Nanobody replacements against methionine–tRNA ligase

Target, methionine–tRNA ligase (possibly one domain of it): MEVSFEDFKKMDIRVGKIIKVEEPEGSKTMLKMTVDFGNEQRIAMAGLKNYYKPEDFIDKKFVFILNLERKKFLGIESECMILAADNEKGDVVLIRPEKEIEVGSRIR

Starting nanobody: QVQLVESGGGLVQPRGSLRLSCAASGFDFGFYSMSWYRQAPGKEREMVSTILRKDGSTNYSDSVKGRFTISRDNAKNTVYLHMNSLKPEDTAVYYCNAVRGNEMPWGQGTQVTVSS

This is the structural model for those sequences.
């Protein structure tokens, strides 16, 4: 099914920098990440604990969608989602800017 | 649509055994880490066991180590919890949970009652 360009433009996708990573108590899969978008910070919840170490995230820029319907994970509200690619081989690969770009830059 | 359906719960005597199943549908089961949680009356839901998607490694809460075994069958899109040496303290609703990225669907739960 095709998606219109107008529908695509409704998605708020930005470059964010992860500034804090926490491991929620009682989960073997979930991470709680604090993400800086320049003018605001948001919490992202993601099942990345077993694919990456906290050092792999801190002070690095990744791509996030900010305007999905918010959901709670283990009682914690997720305010944005980190974008990743995965495959049947077990890889989970995060999406990063190809070159340096300012925090908060919009994906189009 | 993602669905998780637990089964195999019931009434059992102390030191008895049960095998819980969680049938998954509507998603690529092999992409998810799978967990069992439980919730006793008046208590918060707690993790029981997890089997990781990445390497199939398993993890157990201290209260169930040595008594419970988690396993998965990717061909049948099913995760299992084999519960042995059951105690009255194991009485709870048992929930199946799956995790992939920021997806964390839950099943509706199956009641396990260990008579005292």
């Amino acid at each position: 099914m095709e998606v219109s360009f107008e529908d695509f433009k409704k998605m708020d996708i930005r470059v964010g920098k992860i500034i804090k990573v926490e491991e929620p108590e009682g989960s073997k899969t979930m991470l709680k990440m604090t993400v800086d978008f320049g003018n605001e910070q948001r919490i992202a919840m993601a099942g990345l604990k077993n694919y990456y170490k906290p050092e792999d995230f801190i002070d690095k820029k990744f791509v996030f969608i900010l305007n999905l319907e918010r959901k709670k994970f283990l009682g914690i509200e997720s305010e944005c989602m980190i974008l990743a690619a995965d495959n049947e081989k077990g890889d989970v690969v995060l999406i990063r800017p190809e070159k340096e770009i300012e925090v908060g830059s919009r994906i189009r | 649509q993602v669905q998780l359906v637990e089964s195999g719960g019931g009434l059992v005597q102390p030191r008895g055994s049960l095998r819980l199943s969680c049938a998954a549908s509507g998603f690529d089961f092999g992409f998810y880490s799978m967990s069992w949680y439980r919730q006793a009356p008046g208590k918060e839901r707690e993790m029981v066991s997890t089997i990781l998607r990445k390497d199939g490694s398993t993890n157990y809460s201290d209260s169930v180590k040595g008594r419970f075994t988690i396993s998965r069958d990717n061909a049948k899109n099913t995760v299992y919890l084999h519960m042995n040496s059951l105690k009255p303290e194991d009485t709870a609703v048992y929930y199946c949970n799956a995790v992939r990225g920021n997806e964390m669907p839950w099943g509706q739960g199956t009641q396990v009652t260990v008579s005292s």

The site is mostly loops, with some strand. The binder's CDR3 meets target Thr29, Met30, Gly47, Phe73, Leu74, Met81 and Asp86. CDR1 lies against target Asp86 to Glu88, while CDR2 reaches target Lys28, Asn50, Tyr51, Asn87 and Gly90. Numbering is sequential along each chain and follows no antibody scheme. All structures and binding changes here are computed predictions, not observations.

Variant 1. L52I+M104F replaces binder Leu52, which touches target Asn50, and binder Met104, which lies against target Met30, Phe73 and Leu74. The pair is expected to help and is carried forward. Ile52 keeps the Asn50 contact. Phe104 retains Met30 and Phe73 and adds target Lys71, Lys72 and Ser78, while binder Arg45 and Trp106 take over Leu74, with Trp106 also reaching Phe73. The ring may fill this largely nonpolar patch better, though neither replacement is tested alone.

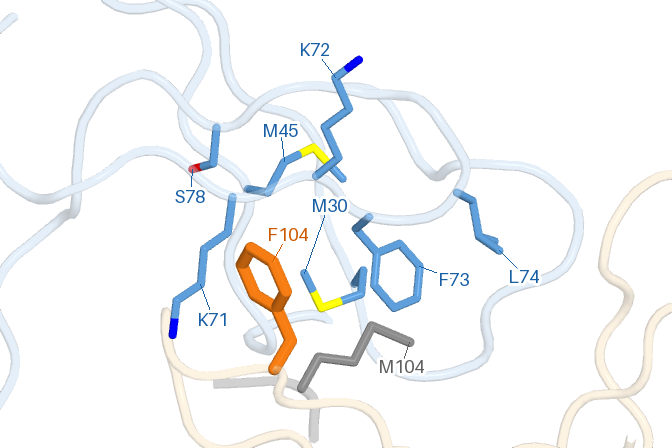
M104F beside target Met30, Lys71, Lys72 and Phe73, with the old side chain gray, the new one orange and target residues blue. Dashes in these pictures mark polar contacts in a single prediction; the discussion ignores those that don't recur across predictions.

Variant 2. K54Y replaces binder Lys54, which hydrogen-bonds to the backbone of target Asn50 and rests on target Tyr51. Predicted binding is about the same, so Lys54 stays. Tyr54 keeps the Tyr51 contact without the hydrogen bond, suggesting that the bond is dispensable or that the ring compensates.

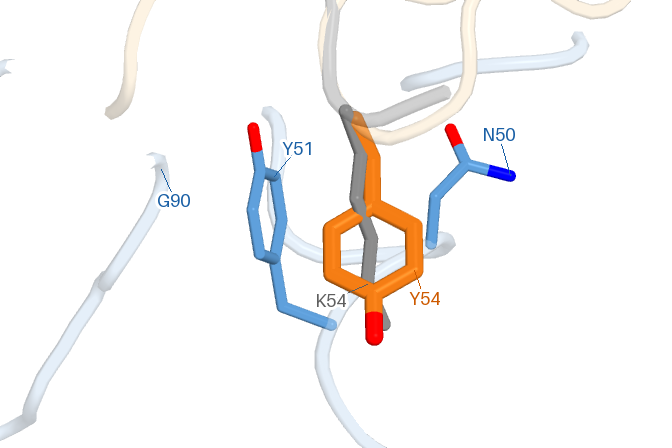
K54Y with target Asn50 and Tyr51.

Variant 3. K54A+F104Y trims the same binder lysine and adds a hydroxyl to binder Phe104, which sits among target Met30, Lys71, Lys72, Phe73 and Ser78. This is expected to hurt badly, and no reliable pose emerges. Alanine may be too short to reach Tyr51, or the hydroxyl may be hard to bury; the two effects cannot be separated.

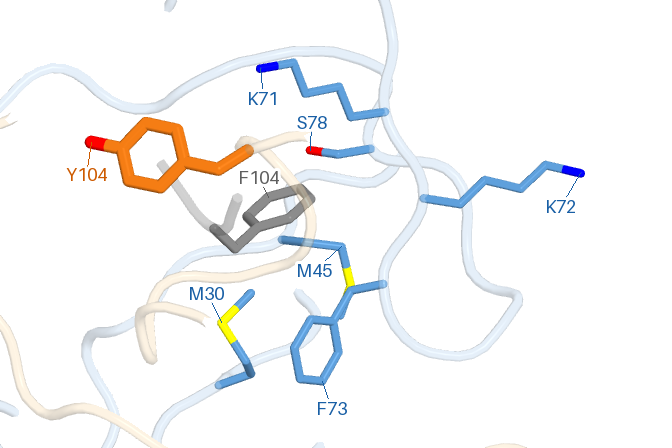
F104Y laid onto the earlier design's pose, near target Met30, Lys71 and Phe73.

Variant 4. F31Y alters the binder's CDR1 ring, which lies along target Asp86, Asn87 and Glu88. It is expected to make little difference and is not kept. Tyr31 preserves those contacts and adds a hydrogen bond to the Glu88 backbone, which may merely replace one made with water.

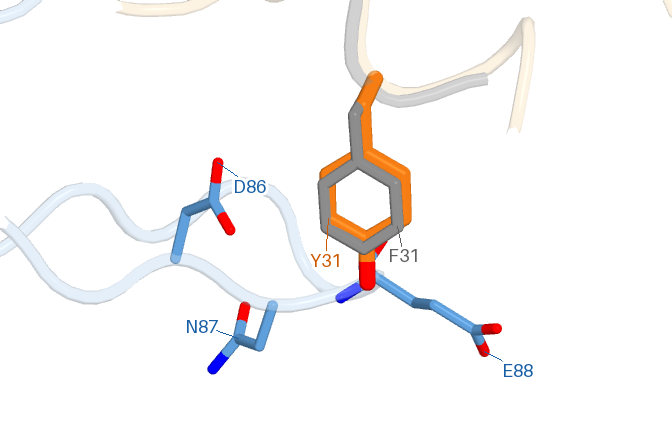
F31Y with target Asp86, Asn87 and Glu88.

Variant 5. T50D+I52F changes binder Thr50, against target Lys28, and binder Ile52, against target Asn50. Together they are expected to hurt severely, and the binder cannot be placed with confidence. Aspartate might seem a natural partner for lysine, but burying its charge, fitting the larger ring, or both may cost too much.

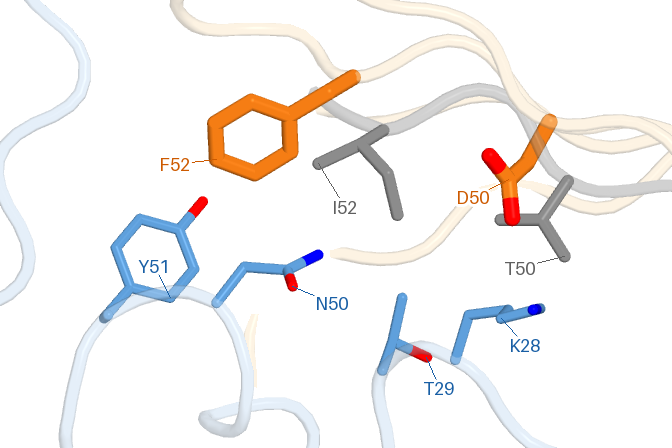
T50D+I52F near target Lys28 and Asn50.

Variant 6. V99L lengthens binder Val99, which contacts target Thr29 and Met30. Modest as it is, the replacement is expected to hurt greatly, leaving the pose uncertain. The space probably suits a short, branched side chain, with no room for another carbon.

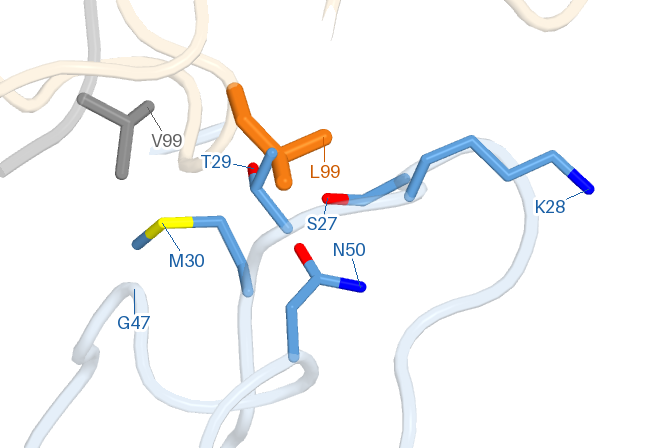
V99L laid onto the earlier design's pose, by target Thr29 and Met30.

Variant 7. S33D puts a charge at binder Ser33, which only grazes target Thr29. No real change in binding is expected, and serine stays. Asp33 and binder Arg53 both hydrogen-bond to target Tyr51, while binder Lys54 reaches target Gly90 but loses its bond to target Asn50. These polar gains and losses seem to cancel.

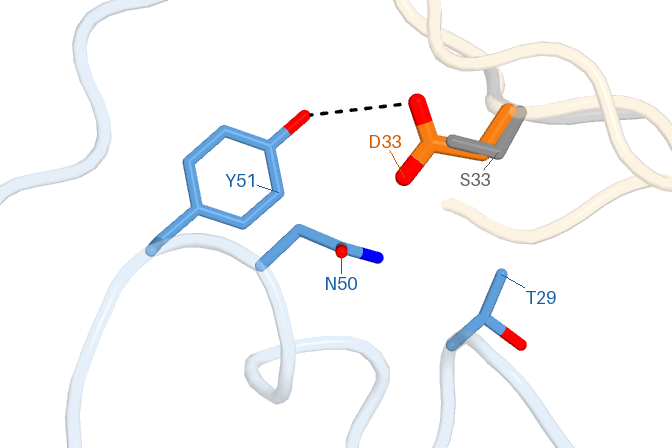
S33D with target Thr29, Asn50 and Tyr51.

Variant 8. I52F+F104M enlarges binder Ile52, next to target Asn50, and returns binder Phe104, in the patch around target Met30 and Phe73, to methionine. The variant is expected to hurt markedly. Phe52 adds target Lys28, and binder Arg53 bonds to the target Gly90 backbone. However, Met104 regains target Leu74 while giving up Lys71, Lys72 and Ser78; binder Tyr37 and Arg45 leave Leu74; and binder Lys54 loses its Asn50 bond. Poorer packing at 104 is a plausible cause, but Phe52 may contribute.

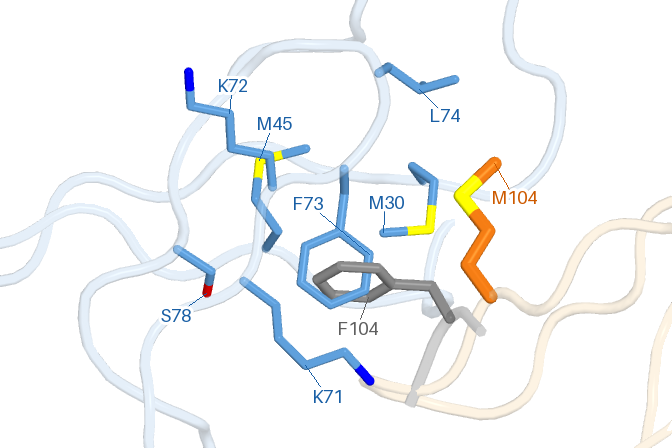
F104M with target Met30, Lys71, Phe73 and Leu74.

Variant 9. N97K+F104T replaces binder Asn97, which brushes target Phe73, and binder Phe104, whose contacts include that same ring. A large loss of binding is expected, with no dependable pose. Threonine could leave the patch underfilled, and lysine could bring unwelcome charge to it.

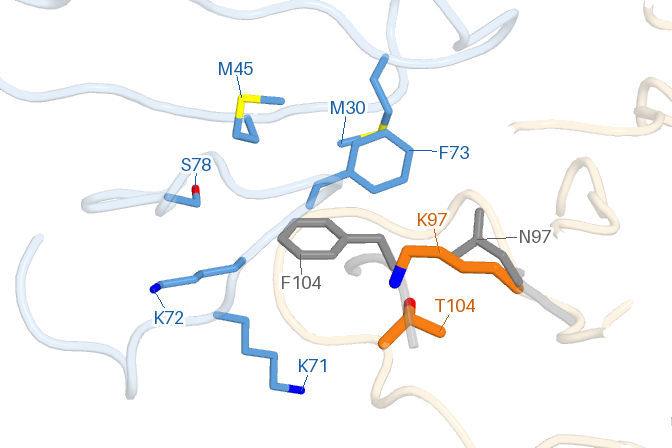
N97K+F104T laid onto the earlier design's pose, near target Met30 and Phe73.

Variant 10. K54R+N102R puts arginine at binder Lys54, by target Asn50 and Tyr51, and at binder Asn102, against target Met81. The combination is expected to hurt heavily, and its placement is unresolved. Since position 54 accepts tyrosine, a bulky charge beside Met81 is the likelier problem, although this is untested alone.

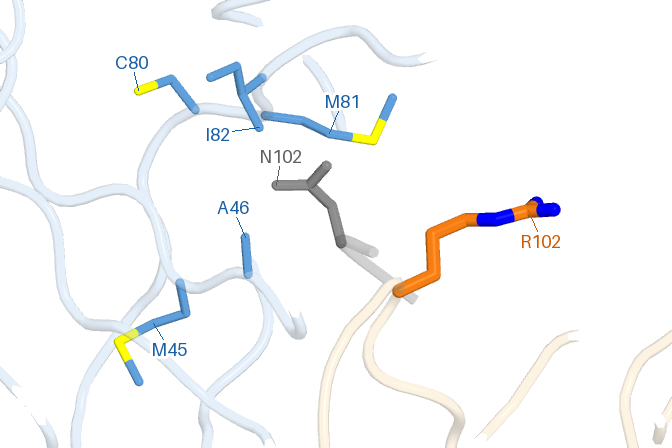
N102R laid onto the earlier design's pose, near target Met81 and Ile82.

Variant 11. G101L adds a side chain at binder Gly101, whose backbone hydrogen-bonds to that of target Gly47. This is expected to help, and it joins L52I+M104F in the best design so far. Leu101 preserves the backbone bond and nestles against target strand residues Ala84, Asp86 and Val92. It probably fills a partly hydrophobic space that glycine leaves empty.

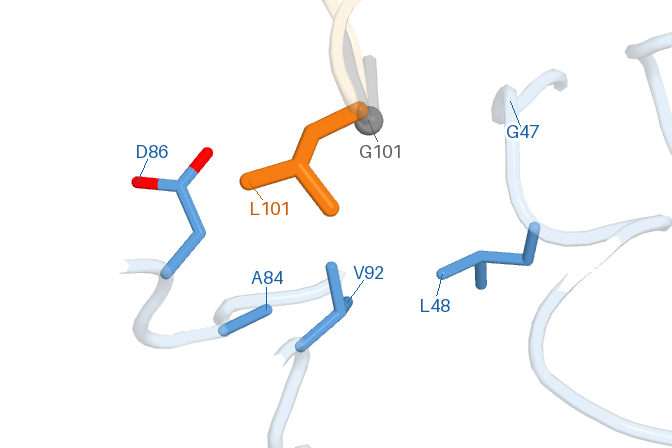
G101L with target Gly47, Ala84, Asp86 and Val92.

Variant 12. R100D reverses the charge of binder Arg100, which forms a salt bridge with target Asp86. Expected to hurt sharply, the variant yields no trustworthy pose. The likely reason is that an attraction becomes a repulsion between two carboxylates.

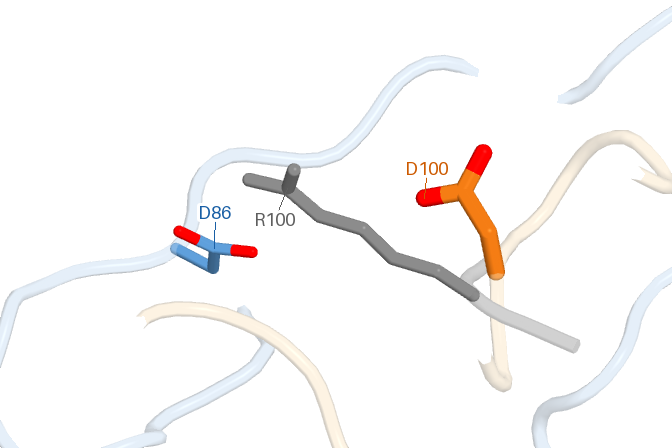
R100D with target Asp86.

Variant 13. S33L makes binder Ser33, at the fringe of target Thr29, larger and nonpolar. It is expected to hurt considerably. Leu33 now presses on Thr29, but binder Lys54 loses both target Asn50 and Tyr51, and binder Met47 leaves target Gly26. Given that aspartate is tolerated, leucine's greasy bulk may displace its neighbors without offering a polar bond in return.

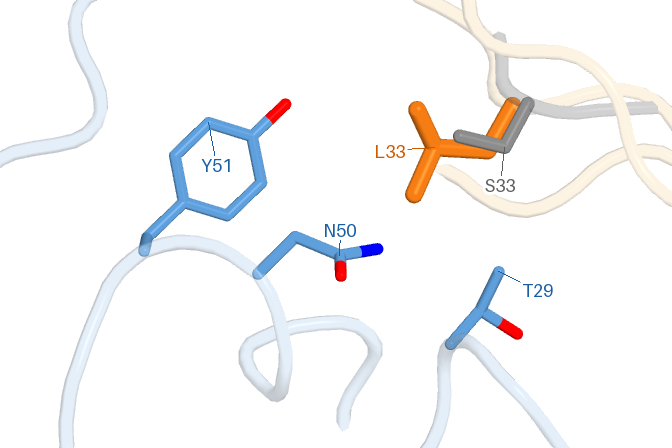
S33L with target Thr29, Asn50 and Tyr51.

Variant 14. V99R+L101I replaces binder Val99, on target Thr29 and Met30, and binder Leu101, which meets target Gly47, Ala84, Asp86 and Val92. The pair is expected to hurt a great deal, and the binding geometry is unclear. Arginine probably overfills position 99, as leucine appears to, so little can be concluded about Ile101.

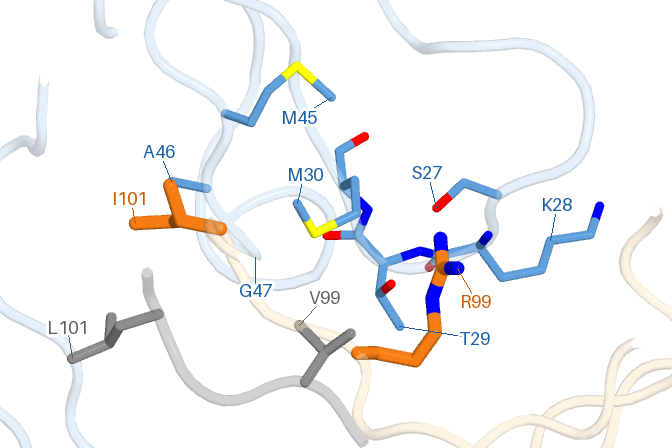
V99R+L101I laid onto the earlier design's pose, near target Thr29, Met30 and Gly47.

Variant 15. F104L exchanges binder Phe104, now against target Met30, Lys71, Lys72 and Phe73, for a smaller hydrophobic residue. On its own this is expected to hurt badly, with no convincing pose. Being nonpolar is apparently not enough here; the ring's size and flat shape seem to matter.

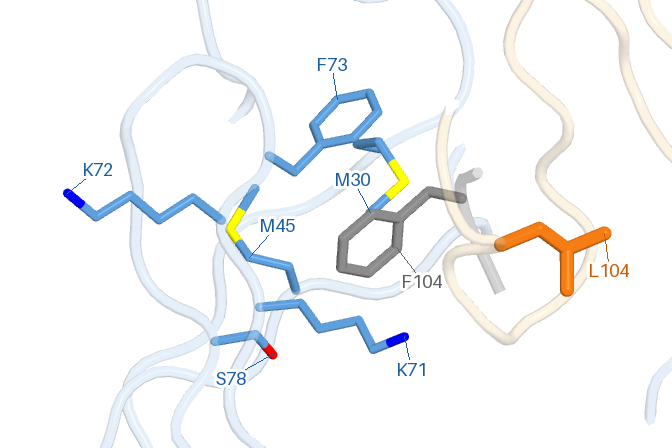
F104L with target Met30, Lys71, Lys72 and Phe73.

Variant 16. G replaces F in F104G, removing the binder side chain that meets those same target residues. A steep drop in binding is expected. Gly104 makes no lasting contact, and although binder Glu103 reaches target Phe73, binder Arg45 and Trp106 lose target Leu74 and binder Met47 loses target Gly26. The ring thus appears to support the surrounding framework contacts too.

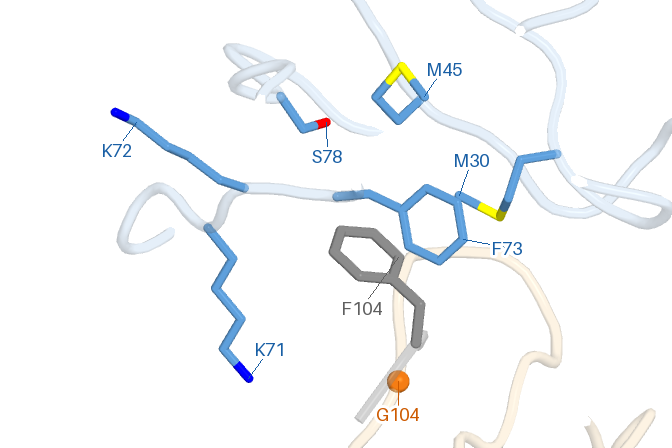
F104G with target Met30, Lys71, Lys72 and Phe73.

Variant 17. R53G strips the side chain from binder Arg53, which hydrogen-bonds to the backbone of target Asn87. Binding is expected to stay roughly level, and arginine is retained. Gly53 has no stable contact, binder Phe31 shifts from target Asp86 and Asn87 toward Lys89 and Gly90, and binder Arg100 gains a hydrogen bond to target Tyr51. This edge seems able to rearrange at little cost.

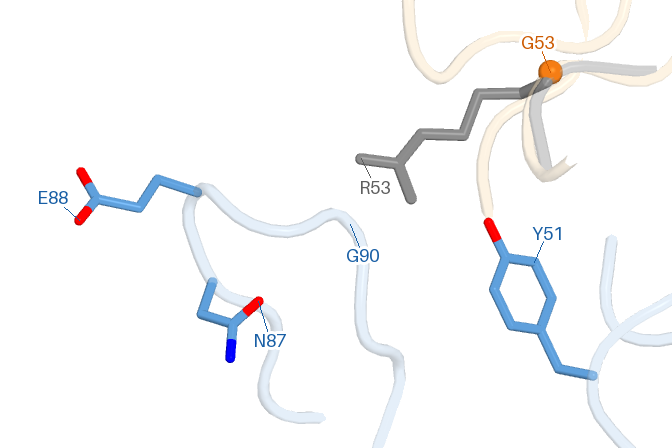
R53G with target Tyr51, Asn87 and Gly90.

The best design overall carries L52I+G101L+M104F. It is predicted to bind far better than the starting nanobody, with moderate confidence in the modelled interface.

Final nanobody: QVQLVESGGGLVQPRGSLRLSCAASGFDFGFYSMSWYRQAPGKEREMVSTIIRKDGSTNYSDSVKGRFTISRDNAKNTVYLHMNSLKPEDTAVYYCNAVRLNEFPWGQGTQVTVSS

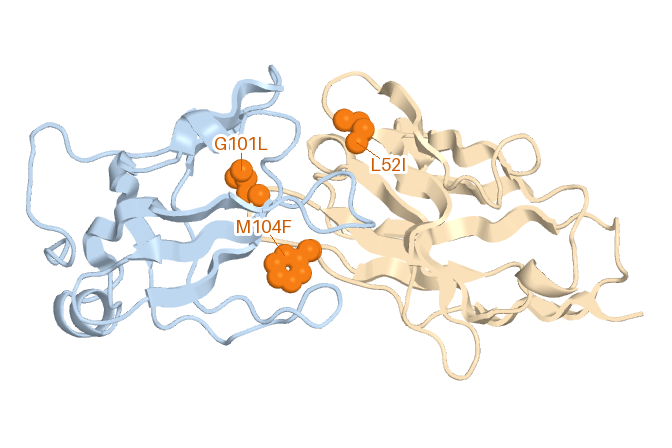
The whole final complex, with the target pale blue, the binder pale orange and side chains that differ from the start as orange spheres.

The predictions favor a binder anchored by CDR3. They call for phenylalanine at 104 against target Met30, Lys71, Lys72 and Phe73, flanked by binder Tyr37, Arg45 and Trp106 on target Leu74. They also favor leucine at 101 over target Ala84 and Val92, with its backbone bond to target Gly47 intact, arginine at 100 opposite target Asp86, and a compact valine at 99 on target Thr29 and Met30.

The polar rim is more forgiving. Tyrosine at binder position 31 or 54, aspartate at 33 and glycine at 53 are each about neutral, and added hydrogen bonds there bring no clear predicted gain.

The predictions argue against shrinking binder residue 104, enlarging 99, making 100 acidic or placing leucine at 33. Aspartate at 50, phenylalanine at 52, alanine or arginine at 54, lysine at 97, isoleucine at 101, arginine at 102 and tyrosine at 104 appear only in unfavorable pairs, so their individual effects remain open.